# Substitutions in a minibinder against UPF0125 protein CMD83_18790

The target is UPF0125 protein CMD83_18790, from a Gammaproteobacteria bacterium.

Target sequence: MRSANGRTSSMAAEGSVLPVEVAFGLPDAQVVIELSVPEGTTLGEALERADLQRFFPDIDFGSLPKGIFGEVRPADTVLAAHDRVEVYRPVERDPKRARRERVAAEREAARRG

Starting binder sequence: MSEEEKRIIRRREIRRLFFDVFLKLPEKGGPNYLDLLEKIPLEELEEEFKDKSLEEVEKELKKIIEKYLEEQ

Predicted starting complex, target first:
């Protein structure tokens, strides 16, 4: 109650802003973008502000699943302070390649010793 | 702050570290992140890690992930 006078110096700021993050990565390139967004900002709005397309022009982010702390969430999800929006990278479309990678990993694990 | 709020904050810290560790794994042997999150018992680990530093938690998470990957 005594320290309330410290806020009068910046009355131009509307409402509360929340610190949030947006994260995406490929094995060789990871981006974490820190944002300050108004209360009520949604997951989709935070993604628009982050503009991941500039960093990864070949990826269609609109088609990828998105979530918060490992849970897939719709774009109209309202964010809380310190939320991290996650965009999950594309799934391999070649099932034969995915199977070969699993078999190769099993062979390498069997050889390691 | 309340005990519930502390628990929520700690769970989020652990999940943030878990994602950061996964983002740095090489593509070779790169599992689906959501599948591993489902199989690793983070609620139980939250209790085990409650008194540990974030540096210690990160080391333990790396060990747990490596052990899981070795078990197929």
């Amino acid at each position: 109650m005594r320290s309330a006078n410290g806020r009068t110096s910046s009355m131009a700021a509307e409402g509360s802003v929340l610190p949030v993050e947006v994260a995406f990565g490929l094995p060789d390139a990871q981006v974490v973008i820190e944002l300050s967004v108004p209360e009520g900002t949604t997951l989709g709005e935070a993604l628009e502000r982050a503009d991941l397309q500039r960093f990864f022009p070949d990826i269609d982010f609109g088609s990828l699943p998105k979530g918060i702390f490992g849970e897939v969430r719709p774009a109209d999800t309202v964010l809380a302070a310190h939320d991290r929006v996650e965009v999950y990278r594309p799934v391999e479309r070649d099932p034969k390649r995915a199977r070969r990678e699993r078999v190769a990993a099993e062979r390498e694990a069997a050889r390691r010793g | 702050m309340s005990e519930e709020e502390k628990r929520i904050i700690r769970r989020r810290e652990i999940r943030r570290l878990f994602f950061d560790v996964f983002l740095k794994l090489p593509e070779k042997g790169g599992p689906n992140y959501l599948d591993l999150l489902e199989k690793i018992p983070l609620e139980e680990l939250e209790e085990e890690f409650k008194d540990k530093s974030l540096e210690e938690v990160e080391k333990e998470l790396k060990k747990i992930i490596e052990k899981y990957l070795e078990e197929q």

All structures and outcomes here are computed predictions about the binding interface, not measurements.

## Phe19Pro, Leu23Ile, Tyr33His and Leu37Ile

In the starting binder, our first reference, Phe19 lies against target Glu86 and Tyr88, Leu23 against target Gly25 and Gln30, Tyr33 against target Tyr88, and Leu37 against target Gly70. Replacing all four makes for a worse predicted binder.

No reliable pose emerges. Proline lacks the backbone NH that helices use for hydrogen bonding and may disrupt helix 1, though its effect is not isolated.

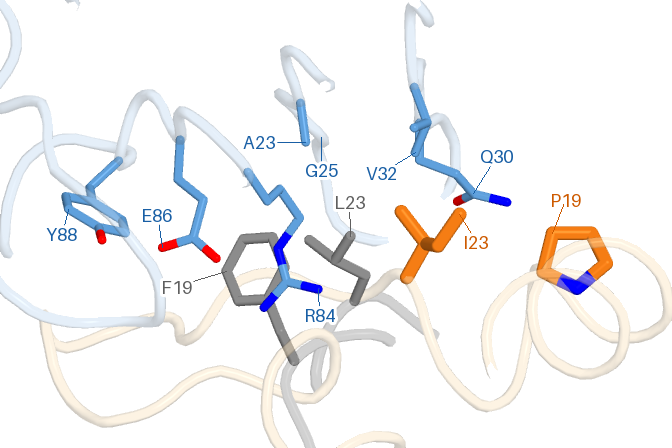
Leu23Ile and Phe19Pro near target Gly25, Gln30, Glu86 and Tyr88, with old side chains gray, new ones orange and target residues blue. These views use one predicted model apiece and draw its polar contacts as dashes; the text follows the consensus of the predictions, so the two can differ.

## Asp20Gly and Glu27Phe

Binder Asp20 forms a salt bridge with target Arg84, and Glu27 rests on target Pro27. Judged against the reference, the pair confers about the same predicted binding.

Gly20 only grazes target Arg84, while Phe27 meets target Pro95. The new packing may offset the lost bridge, or neither may matter much. The reference stays.

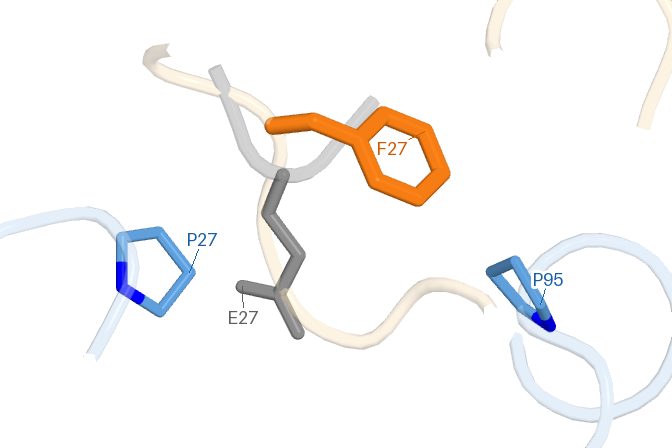
Glu27Phe with target Pro27 and Pro95.

## Leu23Thr

Binder Leu23, in helix 1, touches target Gly25 and Gln30. Comparing threonine with the reference, the predicted advantage goes to the variant by a wide margin, and it becomes the reference.

Thr23 still touches target Gly25, and its backbone now hydrogen-bonds to target Arg89. A shorter side chain probably lets the main chain settle closer.

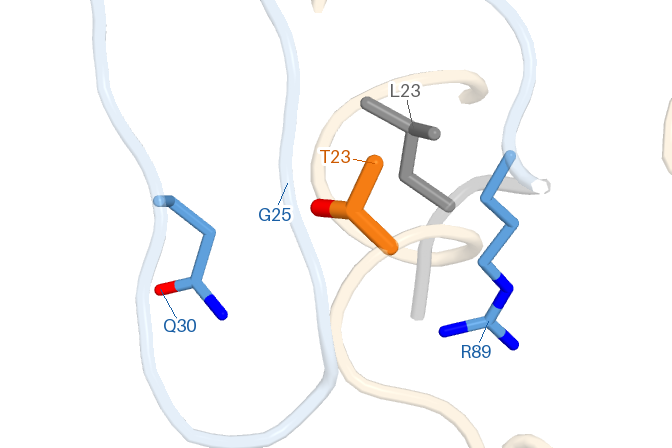
Leu23Thr with target Gly25, Gln30 and Arg89.

## Arg12Lys and Arg16Tyr

Both binder arginines lean on target Phe69, with Arg12 bridging to target Asp83 and Arg16 to target Glu21. These substitutions make for a far worse predicted binder.

The design cannot be placed with confidence. Lysine preserves charge and tyrosine does not, so position 16 is the likelier culprit.

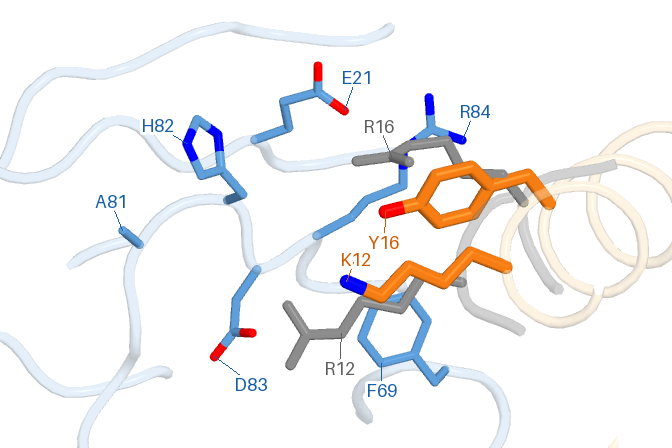
Arg16Tyr and Arg12Lys near target Glu21, Phe69, Asp83 and Arg84.

## Arg16Asp

Binder Arg16 pairs with target Glu21 and lies along target Phe69 and the like-charged Arg84. Relative to the reference, aspartate diminishes predicted binding.

Asp16 keeps those packing partners but puts negative charge near target Glu21 and Glu86. Trading attraction for repulsion probably outweighs a new contact between binder Lys24 and target Gln30.

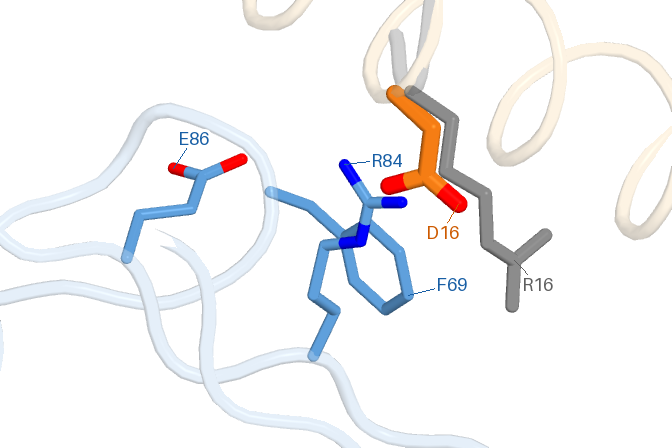
Arg16Asp near target Phe69, Arg84 and Glu86, with the old binder laid onto the new pose.

## Phe22Tyr and Leu34Gln

Binder Phe22 rests on target Arg89, while Leu34, in helix 2, touches target Pro65, Val72 and Tyr88. The predicted advantage lies with the variant, and both substitutions are carried forward.

Tyr22 adds a backbone hydrogen bond to target Arg89, which binder Glu27 now also touches. Gln34 loses target Pro65 but hydrogen-bonds to the backbone of target Gly70. Its amide plausibly suits this loop, although either substitution could explain the gain.

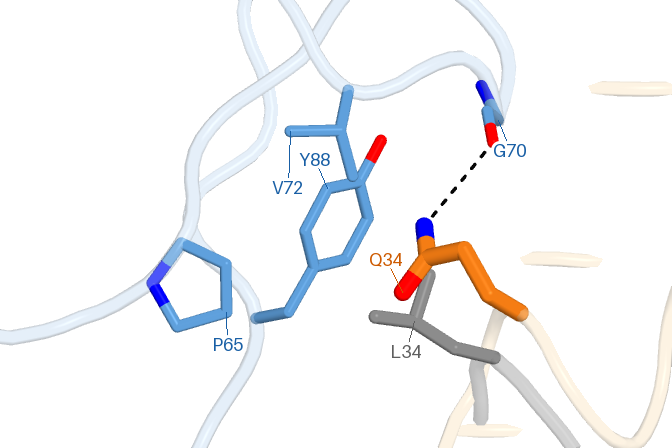
Leu34Gln with target Pro65, Gly70, Val72 and Tyr88.

## Thr23Val, Pro26Ser, Lys28Glu and Pro31Arg

Binder Thr23 and Pro26 hold target Arg89 through their backbones, while Lys28 and Pro31 brush target Glu92 and Val91, respectively. This set makes for a far worse modelled binder.

Val23 contacts target Gly25, Leu26 and Gln30, and Ser26 hydrogen-bonds to target Arg89, while Glu28 and Arg31 make little contact. Binder Tyr22, Leu25 and Glu27 all lose contacts with that arginine, suggesting a disturbed binder loop.

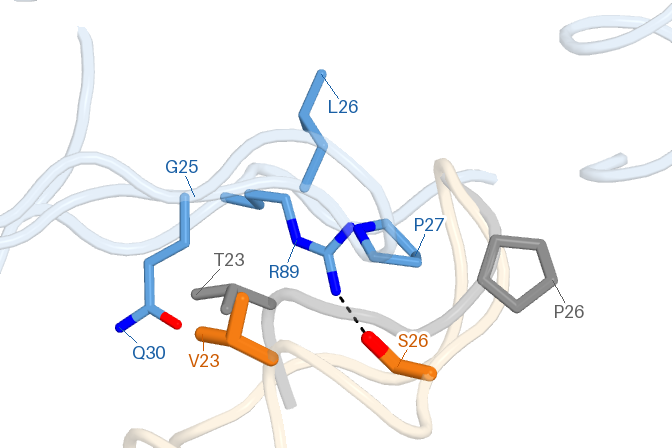
Thr23Val and Pro26Ser with target Gly25, Leu26, Gln30 and Arg89.

## Tyr33Ser

Binder Tyr33, in helix 2, covers target Gly70 and Tyr88. Judged against the reference, serine weakens predicted binding.

Ser33 scarcely reaches target Tyr88, and binder Tyr22 and Pro26 lose contacts with target Arg89. New bonds elsewhere, to target Glu71 and Val91, apparently cannot make up for the missing ring.

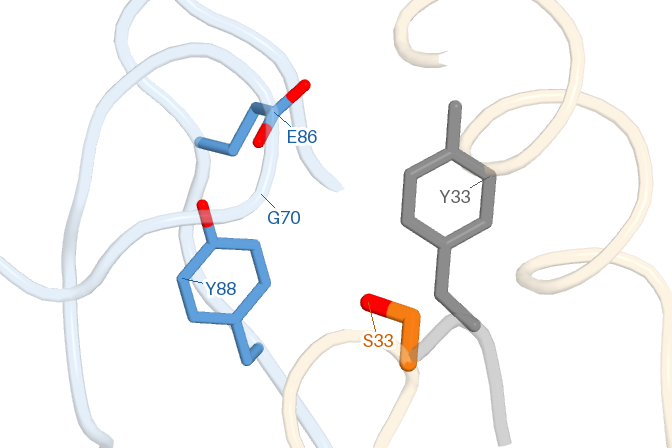
Tyr33Ser with target Gly70, Glu86 and Tyr88.

## Arg16Lys and Leu17Ile

Binder Arg16 bridges to target Glu21, while neighboring Leu17 has no stable target contact. The predicted advantage goes to the variant, which becomes the reference.

Lys16 keeps the same partners, and Ile17 stays off the interface. The contacts do not explain the gain.

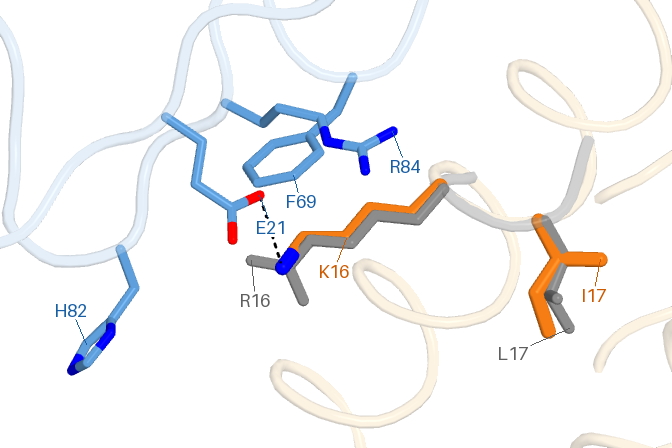
Arg16Lys and Leu17Ile with target Glu21, Phe69 and Arg84.

## Phe19Val and Leu25Met

Binder Phe19 spans target Ala23, Glu86 and Tyr88, and the Leu25 backbone hydrogen-bonds to target Arg89. The substitutions make for a worse predicted binder.

Val19 no longer reaches target Ala23, Met25 loses the hydrogen bond, and the salt bridges to target Glu21 and Arg84 disappear. Despite new bonds elsewhere, helix 1 may sit less well without the ring.

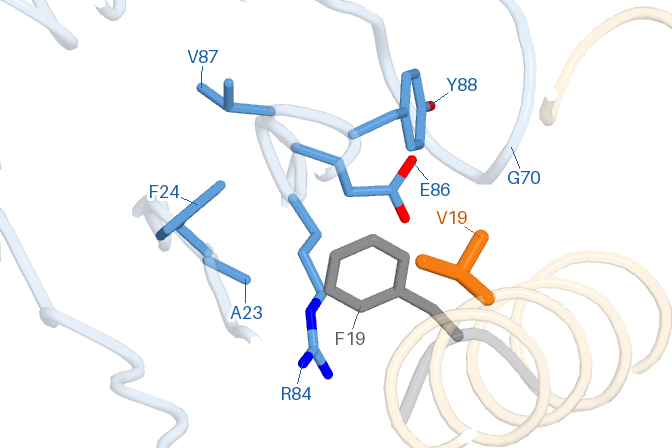
Phe19Val with target Ala23, Glu86 and Tyr88.

## Lys16Gly, Leu25Glu, Glu27Trp and Gly29Ser

Binder Lys16 pairs with target Glu21, Leu25 and Glu27 engage target Arg89, and Gly29 skims target Glu92 and Arg97. Compared with the reference, these changes greatly diminish predicted binding.

The pose is too uncertain to assign contacts. Lost charge, a helix loosened by glycine and an altered loop could all contribute.

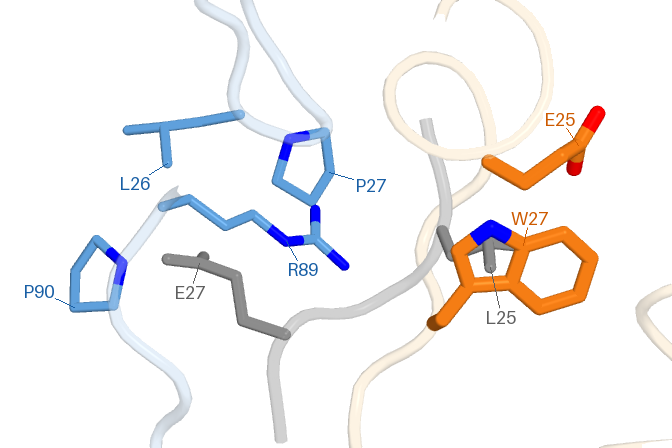
Glu27Trp and Leu25Glu near target Pro27 and Arg89, with the variant laid onto the earlier design's pose.

## Pro26Met and Gly30Glu

In the binder loop, the Pro26 backbone bonds to target Arg89, and Gly30 brushes target Val91. The predicted advantage stays with the reference.

Met26 keeps its bond and Glu30 grazes target Glu92, but binder Tyr22, Thr23 and Leu25 lose contacts with target Arg89. The loop's shape may depend on proline's rigidity or glycine's freedom to turn.

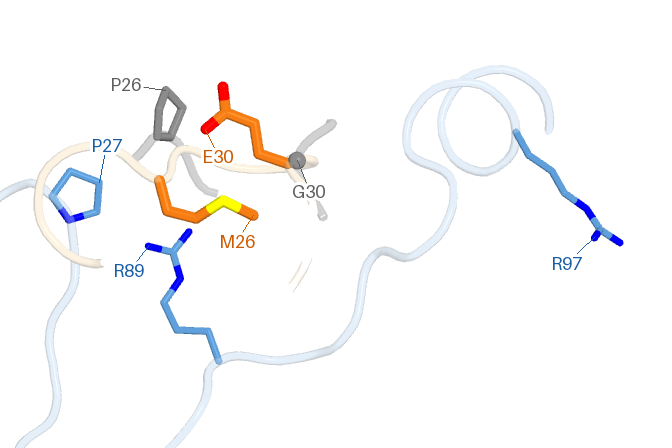
Pro26Met and Gly30Glu with target Pro27, Arg89 and Arg97.

## Lys24Glu and Gln34Arg

Binder Lys24 touches target Gln30, while Gln34 bonds to target Gly70 and rests on target Val72 and Tyr88. The pair makes for a worse computed binder.

Glu24 retains only glancing contact, and Arg34 has no stable target partner. These losses probably outweigh a new salt bridge from binder Arg11 to target Glu71.

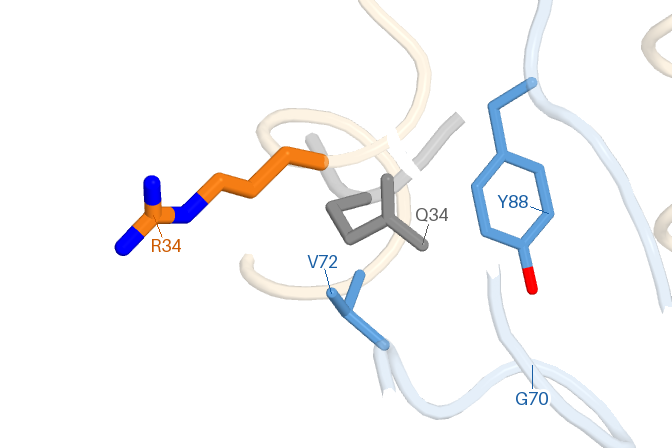
Gln34Arg with target Gly70, Val72 and Tyr88.

## Lys16Tyr

Binder Lys16 bridges to target Glu21 and lies along target Phe69 and Arg84. Judged against the reference, tyrosine confers much weaker predicted binding.

Tyr16 preserves the packing but loses the bridge, and binder Glu27 slips off target Arg89. Together with Arg16Asp, this suggests that position 16 needs positive charge.

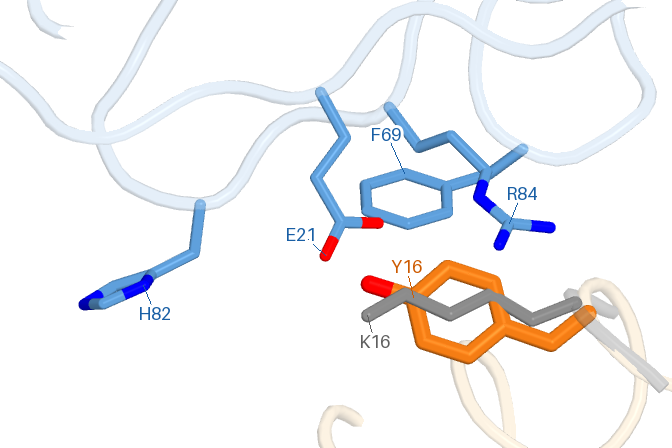
Lys16Tyr with target Glu21, Phe69 and Arg84.

## Phe19Ser and Lys28Glu

Binder Phe19 covers target Ala23, Glu86 and Tyr88, whereas Lys28 just reaches target Glu92. The reference holds a large predicted advantage.

No dependable pose is found. Losing the broad aromatic surface is a likely cause, but Lys28Glu also appears in an earlier design that fares much worse and may share the blame.

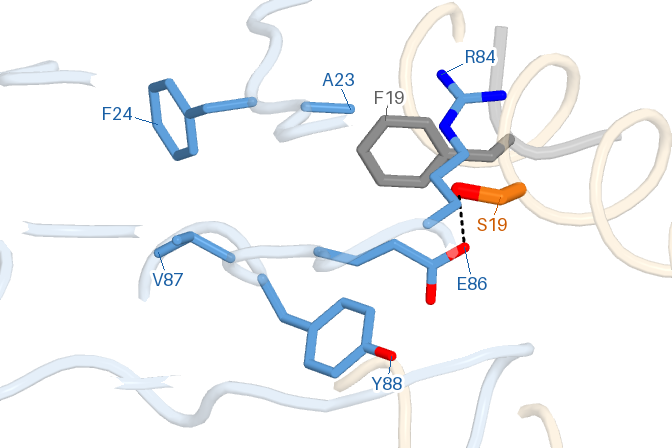
Phe19Ser near target Ala23, Glu86 and Tyr88.

## Thr23Val, Pro41Glu, Leu54Asp and Glu66Lys

Binder Thr23 contacts target Gly25 and Arg89. Binder Pro41, in a loop, and Leu54 and Glu66, in helix 4, lie off the interface. The substitutions make for a better predicted binder, and all four enter the reference.

Val23 keeps the backbone bond to target Arg89 and adds packing against target Gln30. Similar in size to threonine but nonpolar, it may fit better, though the other changes could contribute. Valine's presence here suggests that the earlier Thr23Val design suffers from its loop substitutions.

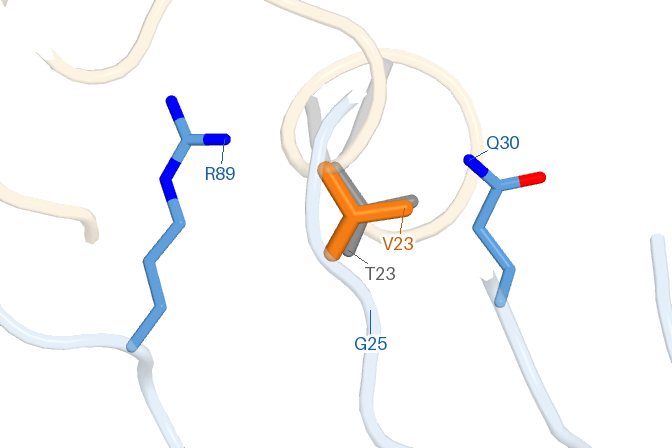
Thr23Val with target Gly25, Gln30 and Arg89.

## Pro31Val and Asn32Gly

Binder Pro31 skims target Val91, and Asn32 sits against it. Relative to the reference, the pair leaves predicted binding essentially unchanged and is not kept.

Both new residues touch target Val91 only lightly, suggesting that this contact matters little.

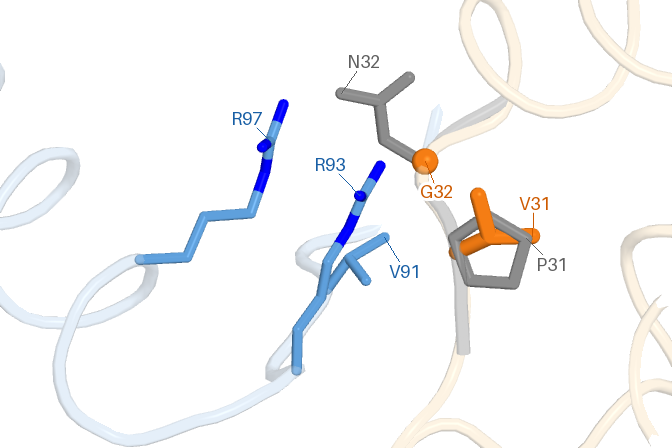
Asn32Gly and Pro31Val with target Val91, Arg93 and Arg97.

## Pro26Asp

Binder Pro26 hydrogen-bonds to target Arg89 through its backbone. Between aspartate and the reference, the predicted advantage goes to the reference.

Asp26 keeps that bond and adds a salt bridge to the same arginine. However, the pose shifts, and binder Tyr22, Val23 and Leu25 lose their contacts with it. The charge pair seems a poor trade for the surrounding network.

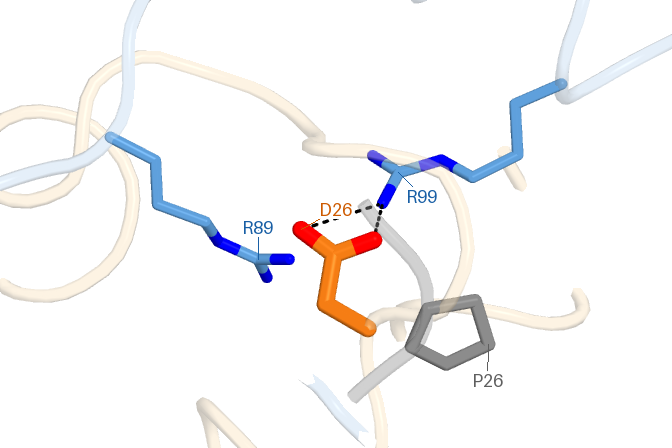
Pro26Asp near target Arg89 and Arg99, with the old binder laid onto the new pose.

## The final design and what the target wants

The best design carries Arg16Lys, Leu17Ile, Phe22Tyr, Leu23Val, Leu34Gln, Pro41Glu, Leu54Asp and Glu66Lys. It is predicted to bind far better than the start, with a confidently modelled interface.

Final sequence: MSEEEKRIIRRREIRKIFFDVYVKLPEKGGPNYQDLLEKIELEELEEEFKDKSDEEVEKELKKIIKKYLEEQ

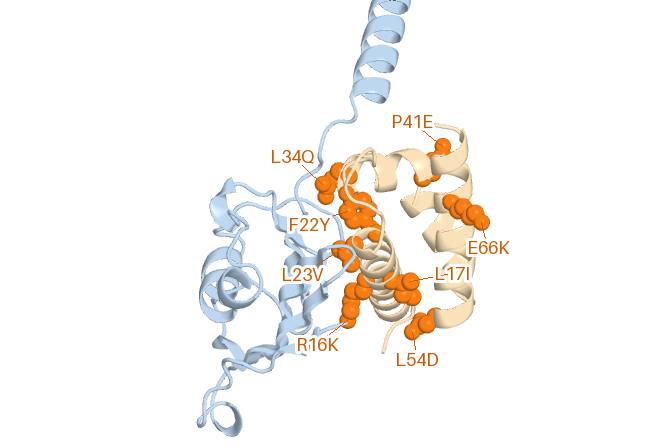
The final complex, with the target pale blue, the binder pale orange and side chains that differ from the start as orange spheres.

On binder helix 1, the predictions favor a positive residue at 16 facing target Glu21, and phenylalanine at 19 over target Ala23, Phe24, Glu86 and Tyr88. At 23 they favor a small branched residue, threonine or valine, beside target Gly25. Binder Arg12 and Arg15 rest on target Phe69, though neither is tested alone.

On helix 2, they favor tyrosine at 33 against target Tyr88 and, less certainly, glutamine at 34 for the backbone of target Gly70. Between these helices, they favor a shape that offers the backbones of binder residues 23, 25 and 26 to target Arg89, with proline at 26 and an aromatic ring nearby at 22.

The predictions argue against acidic or neutral residues at binder position 16, small side chains at 19 or 33, and loop changes that loosen the hold on target Arg89, even when they add a salt bridge.